# Interface edits in an antibody Fv designed against RQC P-site tRNA stabilizing factor

A phenylalanine on a strand is the only aromatic residue in a highly charged site on the RQC P-site tRNA stabilizing factor from Oscillospiraceae, the target of this antibody Fv. All structures and binding effects described here are computed rather than measured.

Target: MRLDKYLKVSRIIKRRTVANEVCDAGKAVVNGKVARASYDVKVGDVVELNFESRSVKFRVDKVVETIRKEDVSSMYTPL

Starting design: VH: QITLKESGPTLVKPTQTLTLTCTVSGFSLTSYYVHWIRQPPGKALEWLGVIRTTGKTYYNAAFMSRLTITKDNSKNQVVLTMNNMDPVDTATYYCARREPGLRKFDYWGQGTLVTVSS VL: DIQMTQSPSSLSASVGDRVTITCKASQDIDNYLAWYQQKPGKAPKLLIYDASNLHTGVPDRFSGSGYGTDFTFTISSLQPEDIATYFCQQFYDPPYTFGQGTKLEIK

Computed backbone of the complex, before any changes:
């Protein structure tokens, strides 16, 4: 699954176009390496989203195409 | 220190091409978007367009036929070119920074007034 | 294009008053709205983004609320330095559009 889609499906980022912007701007780091929006996300990946004022870091626990809103917390573990 | 500064001519004749340069400091054009926004005297701000970190551009449809935005990342410069200027294009022209993924223009240049008159 | 309609267009108030300005979008824009202050001859200054988030360094007498189409900007206790024009701007879809502004004066 593409990283931008994963961020949207997991609801870490509300709009896919915004997830794409974040990745294309080099703000997403996967396992210590800057990742493009097209990066193929794997279970166990450690993802960090780096903004000027703060960062969001998590481990990928589940990669699924669809999920109920109440279940999205099962997709990742905050770090 | 984050800054943006617009430079270029302050007087342009009708039909001429306007070229404005936004020189940035304190951040990289590979990490932030730069937008161009203008304000006609006594009127609302008008969004003209954006150049993204990748160099991809998006323009307001009202201006896109005569508007070009380019950049040089190594020179910290973003350039606005607007063809076929008309007296109605008289405005203060601003460049503004946006962090990708965020919805705010957090830093603006001081603006430059461009008068279009014969 | 998304139209942003502000009211009132001008407002006169006393120091210490609570001031409220409204902004209405022509379509649902979620909370993707910013508020700016602009003094004569100066660039706009960001006050609030995402409808209610106070930008760093902005005094807490400024606040915003709203979702969808109806948004409110409030100054809880007007100060002399708050004389300016205030305007909203939507960040939902380009072209990013601005309200016509509300000119705020002291009585």
């Amino acid at each position: 699954m593409r990283l931008d889609k994963y961020l949207k499906v997991s609801r870490i980022i509300k709009r896919r176009t915004v997830a794409n912007e974040v990745c294309d701007a080099g703000k997403a780091v996967v396992n210590g390496k800057v990742a493009r929006a097209s990066y193929d996300v794997k279970v166990g990946d450690v993802v960090e989203l780096n903004f000027e004022s703060r960062s969001v870091k998590f481990r990928v626990d589940k990669v699924v195409e669809t999920i109920r809103k109440e279940d999205v917390s099962s997709m990742y573990t905050p770090l | 220190q984050i800054t943006l500064k617009e430079s270029g001519p302050t007087l342009v004749k009708p039909t001429q091409t306007l070229t404005l340069t936004c020189t940035v400091s304190g951040f990289s054009l590979t990490s932030y978007y730069v937008h161009w926004i203008r304000q006609p005297p006594g009127k609302a701000l008008e969004w003209l367009g954006v150049i993204r970190t990748t160099g991809k551009t998006y323009y307001n449809a009202a201006f896109m036929s005569r508007l070009t935005i380019t950049k040089d990342n190594s020179k910290n410069q973003v350039v606005l070119t607007m063809n076929n200027m008309d007296p109605v294009d008289t405005a203060t022209y601003y460049c503004a920074r946006r962090e990708p993924g965020l919805r705010k223009f957090d830093y603006w240049g001081q603006g430059t007034l461009v008068t279009v008159s014969s | 294009d998304i139209q942003m309609t502000q009211s009132p267009s001008s407002l006169s108030a006393s120091v210490g008053d609570r001031v409220t300005i409204t902004c209405k979008a022509s379509q649902d824009i979620d909370n993707y709205l910013a508020w700016y202050q602009q003094k004569p001859g100066k660039a706009p200054k960001l006050l609030i983004y995402d409808a209610s988030n106070l930008h760093t360094g902005v005094p807490d007498r400024f606040s915003g609320s709203g979702y969808g189409t109806d948004f409110t900007f409030t100054i809880s206790s007007l100060q002399p330095e708050d004389i300016a024009t205030y305007f909203c701007q939507q960040f939902y879809d380009p072209p990013y559009t601005f309200g016509q502004g509300t000119k705020l004066e002291i009585k």

Antibody residues are marked VH or VL and numbered sequentially along each chain; unmarked residues belong to the target. The site comprises the strand residue F51, the helical residues V18, E21, V22, D24 and A25, and the loop residues K14, R15, K27 and E52.

In the starting model, CDR-H3 spans E21, A25, K27, F51 and E52, while CDR-H1 and CDR-H2 add contacts to the glutamates. VL meets K14 and R15. Each mutant is made from, and compared with, the best design so far, called the template.

(1) Following VH L102I, the target is predicted to be bound better than by the template. This CDR-H3 residue rests against F51 both as leucine and as isoleucine. The side chains are equal in size but branch at different carbons, so isoleucine may fit the ring better or restrain the loop, although the contacts show no difference. The edit is carried forward.

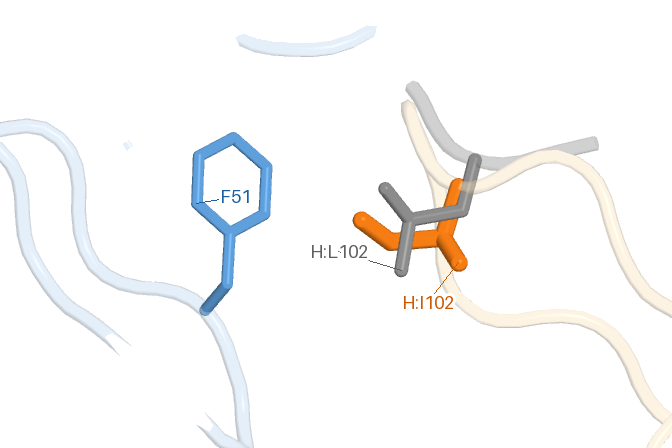
VH L102I beside F51, with the old side chain in gray, the new one in orange and the target in blue. Here and below, any dashes link polar atoms that lie close in one sampled model; the discussion ignores those that don't recur across predictions.

(2) For VL Y92E, the computed verdict is detrimental. The CDR-L3 tyrosine lies against R15 and hydrogen-bonds to it through the backbone. Glutamate trades these contacts for a salt bridge with K14, and the pose shifts. VH R52 and VH T54 gain hydrogen bonds to T17 and E21, respectively, but VH R98 loses its salt bridge with E21 and VH P100 leaves A25 and K27. The new charge pair apparently cannot repay these losses, and the template stands.

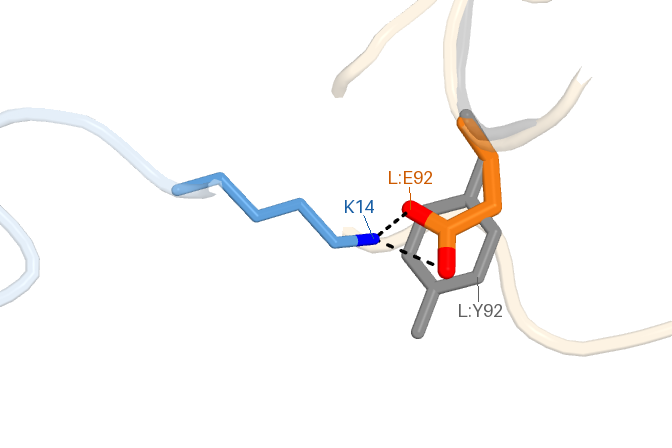
VL Y92E near K14, with the old binder laid onto the new pose.

(3) Built from the template, VH E99R is predicted to be much the weaker binder. The CDR-H3 glutamate sits against K27, F51 and E52, forming a salt bridge with K27 and a hydrogen bond to the E52 backbone. Arginine might seem a better neighbor for the acidic E52, yet the mutant cannot be placed reliably on the target. Loss of the glutamate's polar bonds is a likely cause, perhaps compounded by repulsion from K27. The edit is dropped.

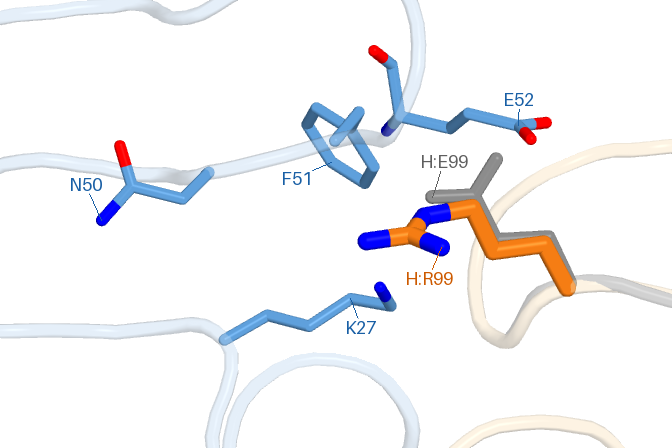
VH E99R laid onto the earlier design's pose, with K27, N50, F51 and E52.

(4) VH E99Y returns a large predicted loss. Tyrosine could in principle stack with F51, but it offers K27 no countercharge and puts a bulky ring where glutamate reaches the E52 backbone. No dependable binding geometry emerges, so this explanation rests on the old contacts alone. The template is unchanged.

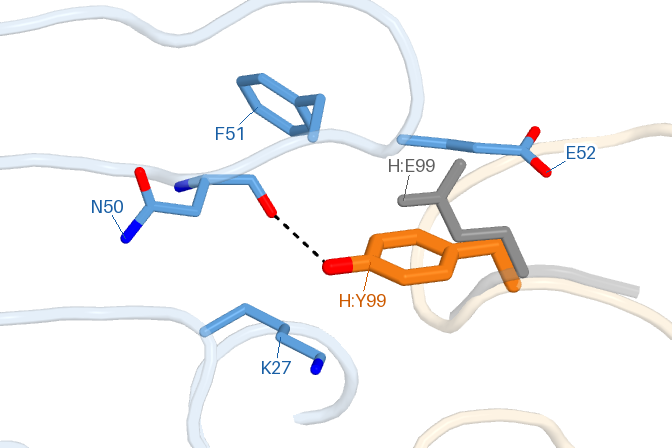
VH E99Y with K27, N50, F51 and E52.

(5) In mutant VH E99K, modelled target binding is greatly diminished. Lysine is slimmer than arginine but reverses the charge in the same way, and the position of the Fv is again uncertain. Any attraction to the E52 side chain seems to be worth much less than the original pairing with K27. Glutamate stays.

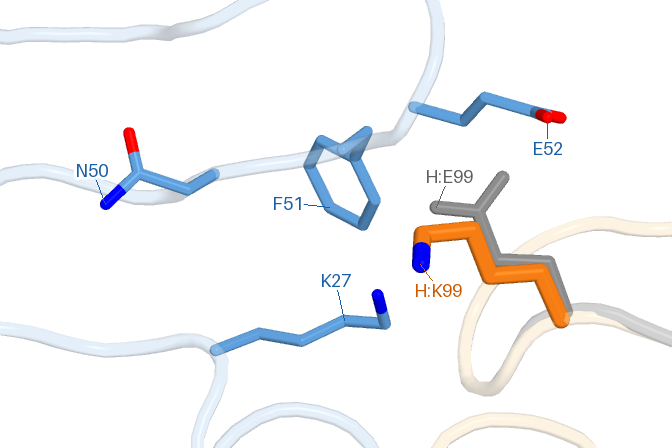
VH E99K superimposed on the earlier design's pose, showing K27, N50, F51 and E52.

(6) Following VH E99H, the target is expected to be bound far worse than by the template. Histidine can form hydrogen bonds and is mostly uncharged, yet it too yields no trustworthy pose. This suggests that the trouble lies in removing the carboxylate, beyond any cost of adding positive charge. The edit is discarded.

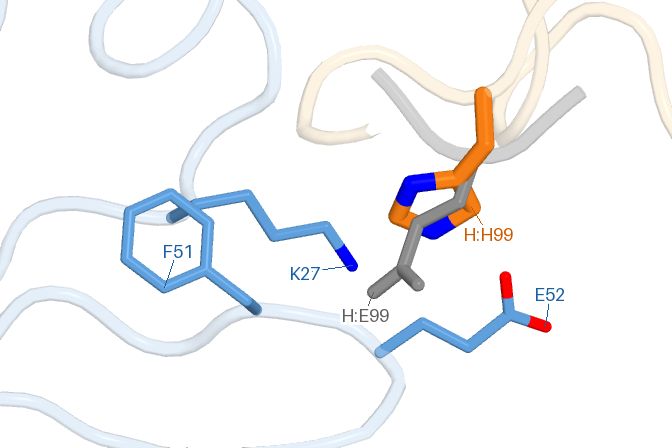
VH E99H alongside K27, F51 and E52.

(7) The predicted effect of VH D106K is detrimental. This CDR-H3 aspartate lies near the like-charged E52, so a reversal could plausibly turn repulsion into attraction. The lysine, however, makes no persistent contact with the target. The contacts do not explain the loss; the aspartate may help shape the base of the loop. It remains in the template.

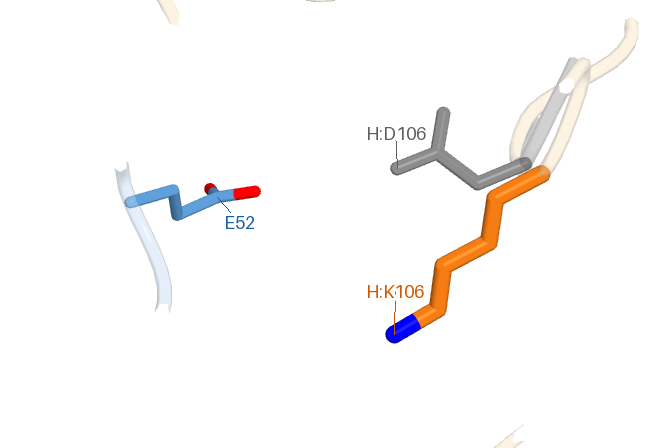
VH D106K shown with E52.

(8) The VL Y92R mutant is modelled as a weaker binder than the template. Arginine gives up the tyrosine's contacts with R15 and makes a backbone hydrogen bond to K14, bringing two positive charges together. The Fv shifts, and VH R52 gains contacts with T17 and E21 but also approaches the like-charged R15. As in mutant 2, VH R98 parts from E21, and VH P100 from A25 and K27. Because opposite charges cause similar disruption, the tyrosine ring probably helps set the pose. It is retained.

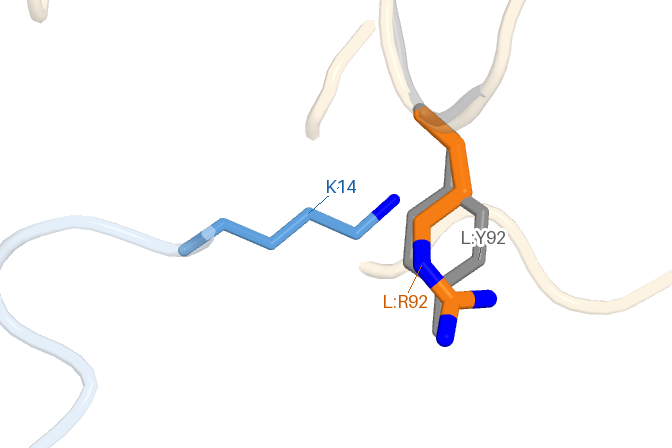
VL Y92R near K14, with the old binder superimposed on the new pose.

(9) VH T54R yields a predicted gain. The CDR-H2 threonine only grazes D24, whereas the longer arginine lies against it and forms a salt bridge. Arginine also contacts R36, despite their shared charge. Reaching the helical aspartate appears to outweigh that repulsion in this template, and the edit is carried forward.

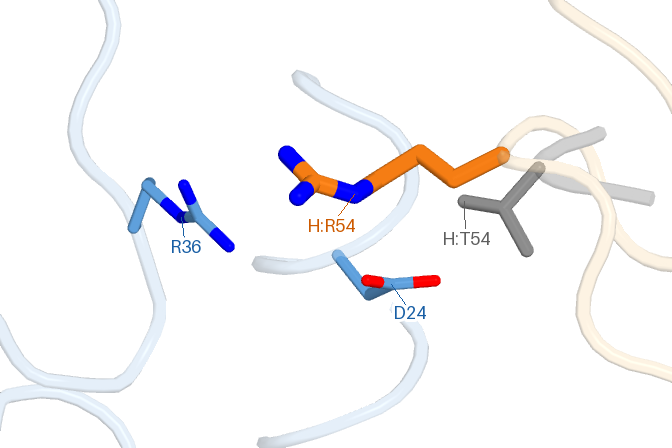
VH T54R with D24 and R36.

(10) In mutant VH P100I, predicted target binding is diminished. The CDR-H3 proline nestles against A25 and K27, but isoleucine meets E21 and V22 in a displaced pose. Hydrogen bonds appear from VH Y33 to E21, VH R52 to T17 and VH R54 to N20, while the salt bridges from VH R97 to E52 and VH R98 to E21 disappear. Proline's compact, rigid ring may keep the loop aligned with these charged partners. The template keeps it.

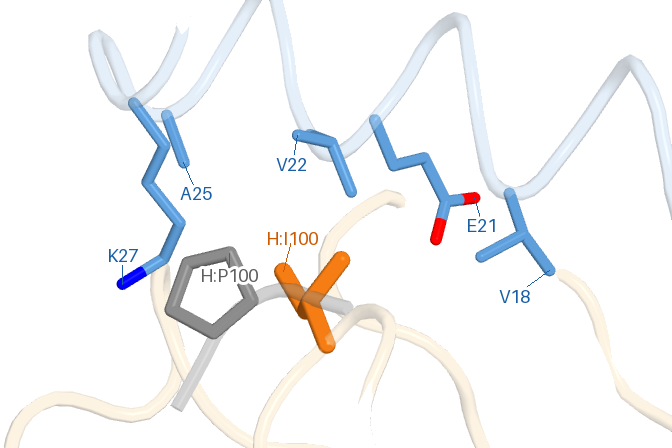
VH P100I among V18, E21, V22, A25 and K27.

(11) Following VL Y32W, the target is predicted to be bound about as well as by the template. The CDR-L1 tyrosine leans on R15, and tryptophan preserves that contact while extending to V18. Either aromatic ring seems to serve, with no evident return on the extra hydrophobic contact. The edit is not adopted.

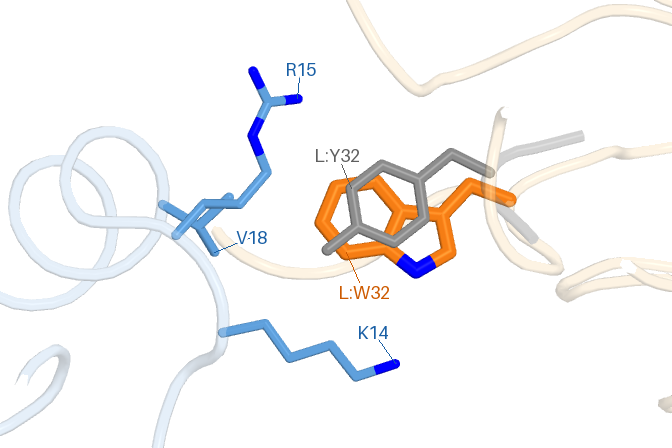
VL Y32W with K14, R15 and V18.

(12) For VH E99Q, the computed verdict is strongly detrimental. Glutamine has nearly the shape of glutamate but no charge, and it merely brushes K27, losing the salt bridge and the contacts with F51 and E52. VH Y32 and VH R97 also let go of E52, and new hydrogen bonds to D24 and N20 do not compensate. Alongside the other four replacements, this conservative edit points to the negative charge as the essential feature. Glutamate is kept.

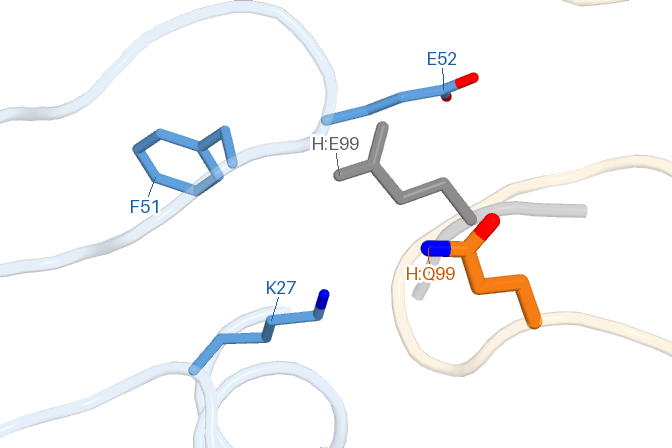
VH E99Q beside K27, F51 and E52.

(13) Made from the template, VH Y32H is predicted to be the stronger binder. The CDR-H1 tyrosine hydrogen-bonds to E52, which the smaller histidine hardly reaches. Its neighbor VH Y33, however, gains a hydrogen bond to E21. The benefit may therefore be indirect, arising from how the loop settles against the helix. The edit is carried forward.

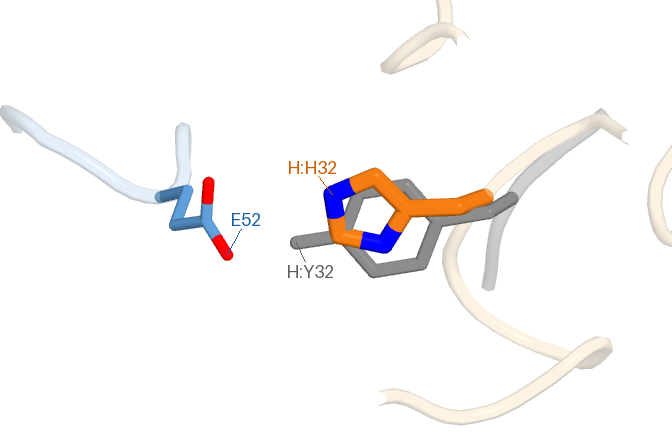
VH Y32H shown with E52.

(14) VH R54T is computed to be neutral. Restoring threonine removes the salt bridge and close packing with D24, leaving only a glancing contact. The contacts do not explain why arginine helps in mutant 9 yet is dispensable here, though the intervening VH Y32H edit may lessen reliance on D24. The template retains arginine.

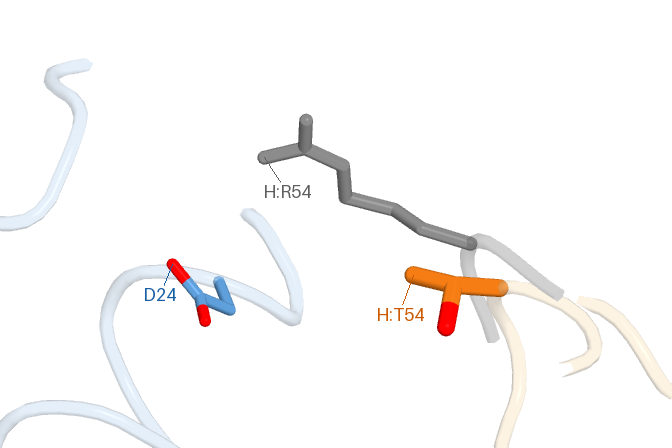
VH R54T next to D24.

(15) In mutant VH R98K, modelled target binding is roughly preserved. The CDR-H3 arginine forms a salt bridge with E21, whereas lysine finds no lasting partner. VH Y33 also loses its contacts with E21, and VH R54 its packing against D24. Meanwhile, VH S31 gains a backbone hydrogen bond to K27 and VH H32 settles against E52, which may offset the losses. The template is unchanged.

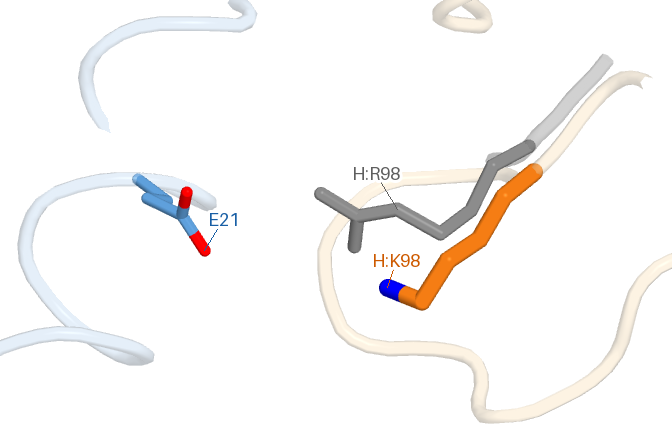
VH R98K shown with E21.

The best design is mutant 13, which carries VH Y32H, VH T54R and VH L102I. It is predicted to bind far better than the starting design, and its interface is modelled with moderate confidence.

Final design: VH: QITLKESGPTLVKPTQTLTLTCTVSGFSLTSHYVHWIRQPPGKALEWLGVIRTRGKTYYNAAFMSRLTITKDNSKNQVVLTMNNMDPVDTATYYCARREPGIRKFDYWGQGTLVTVSS VL: DIQMTQSPSSLSASVGDRVTITCKASQDIDNYLAWYQQKPGKAPKLLIYDASNLHTGVPDRFSGSGYGTDFTFTISSLQPEDIATYFCQQFYDPPYTFGQGTKLEIK

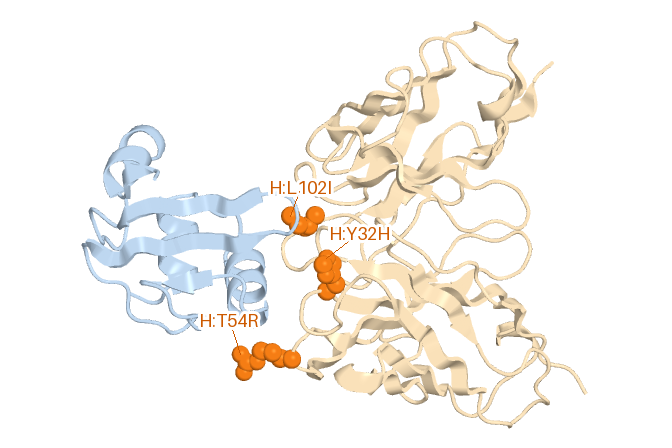
The final complex, with the target in pale blue, the binder in pale orange and the side chains that differ from the start as orange spheres.

Above all, the predictions favor glutamate at VH 99, where it pairs with K27 and hydrogen-bonds to the E52 backbone. Nearby, they prefer proline to isoleucine at VH 100, against A25 and K27, and isoleucine to leucine at VH 102, against F51. Around R15 they favor tyrosine at VL 92 and accept tyrosine or tryptophan at VL 32. The acidic VL D30 and VL D93 complement K14 and R15, although neither is varied.

The target's acidic residues are met by arginines, with VH R97 at E52, VH R98 at E21 and VH R54 at D24. The last two appear individually replaceable in the final design, by lysine and threonine respectively. Histidine is preferred to tyrosine at VH 32. The predictions argue against neutralizing or reversing VH E99, placing a charge at VL 92, or changing VH D106 to lysine simply because a like charge lies nearby.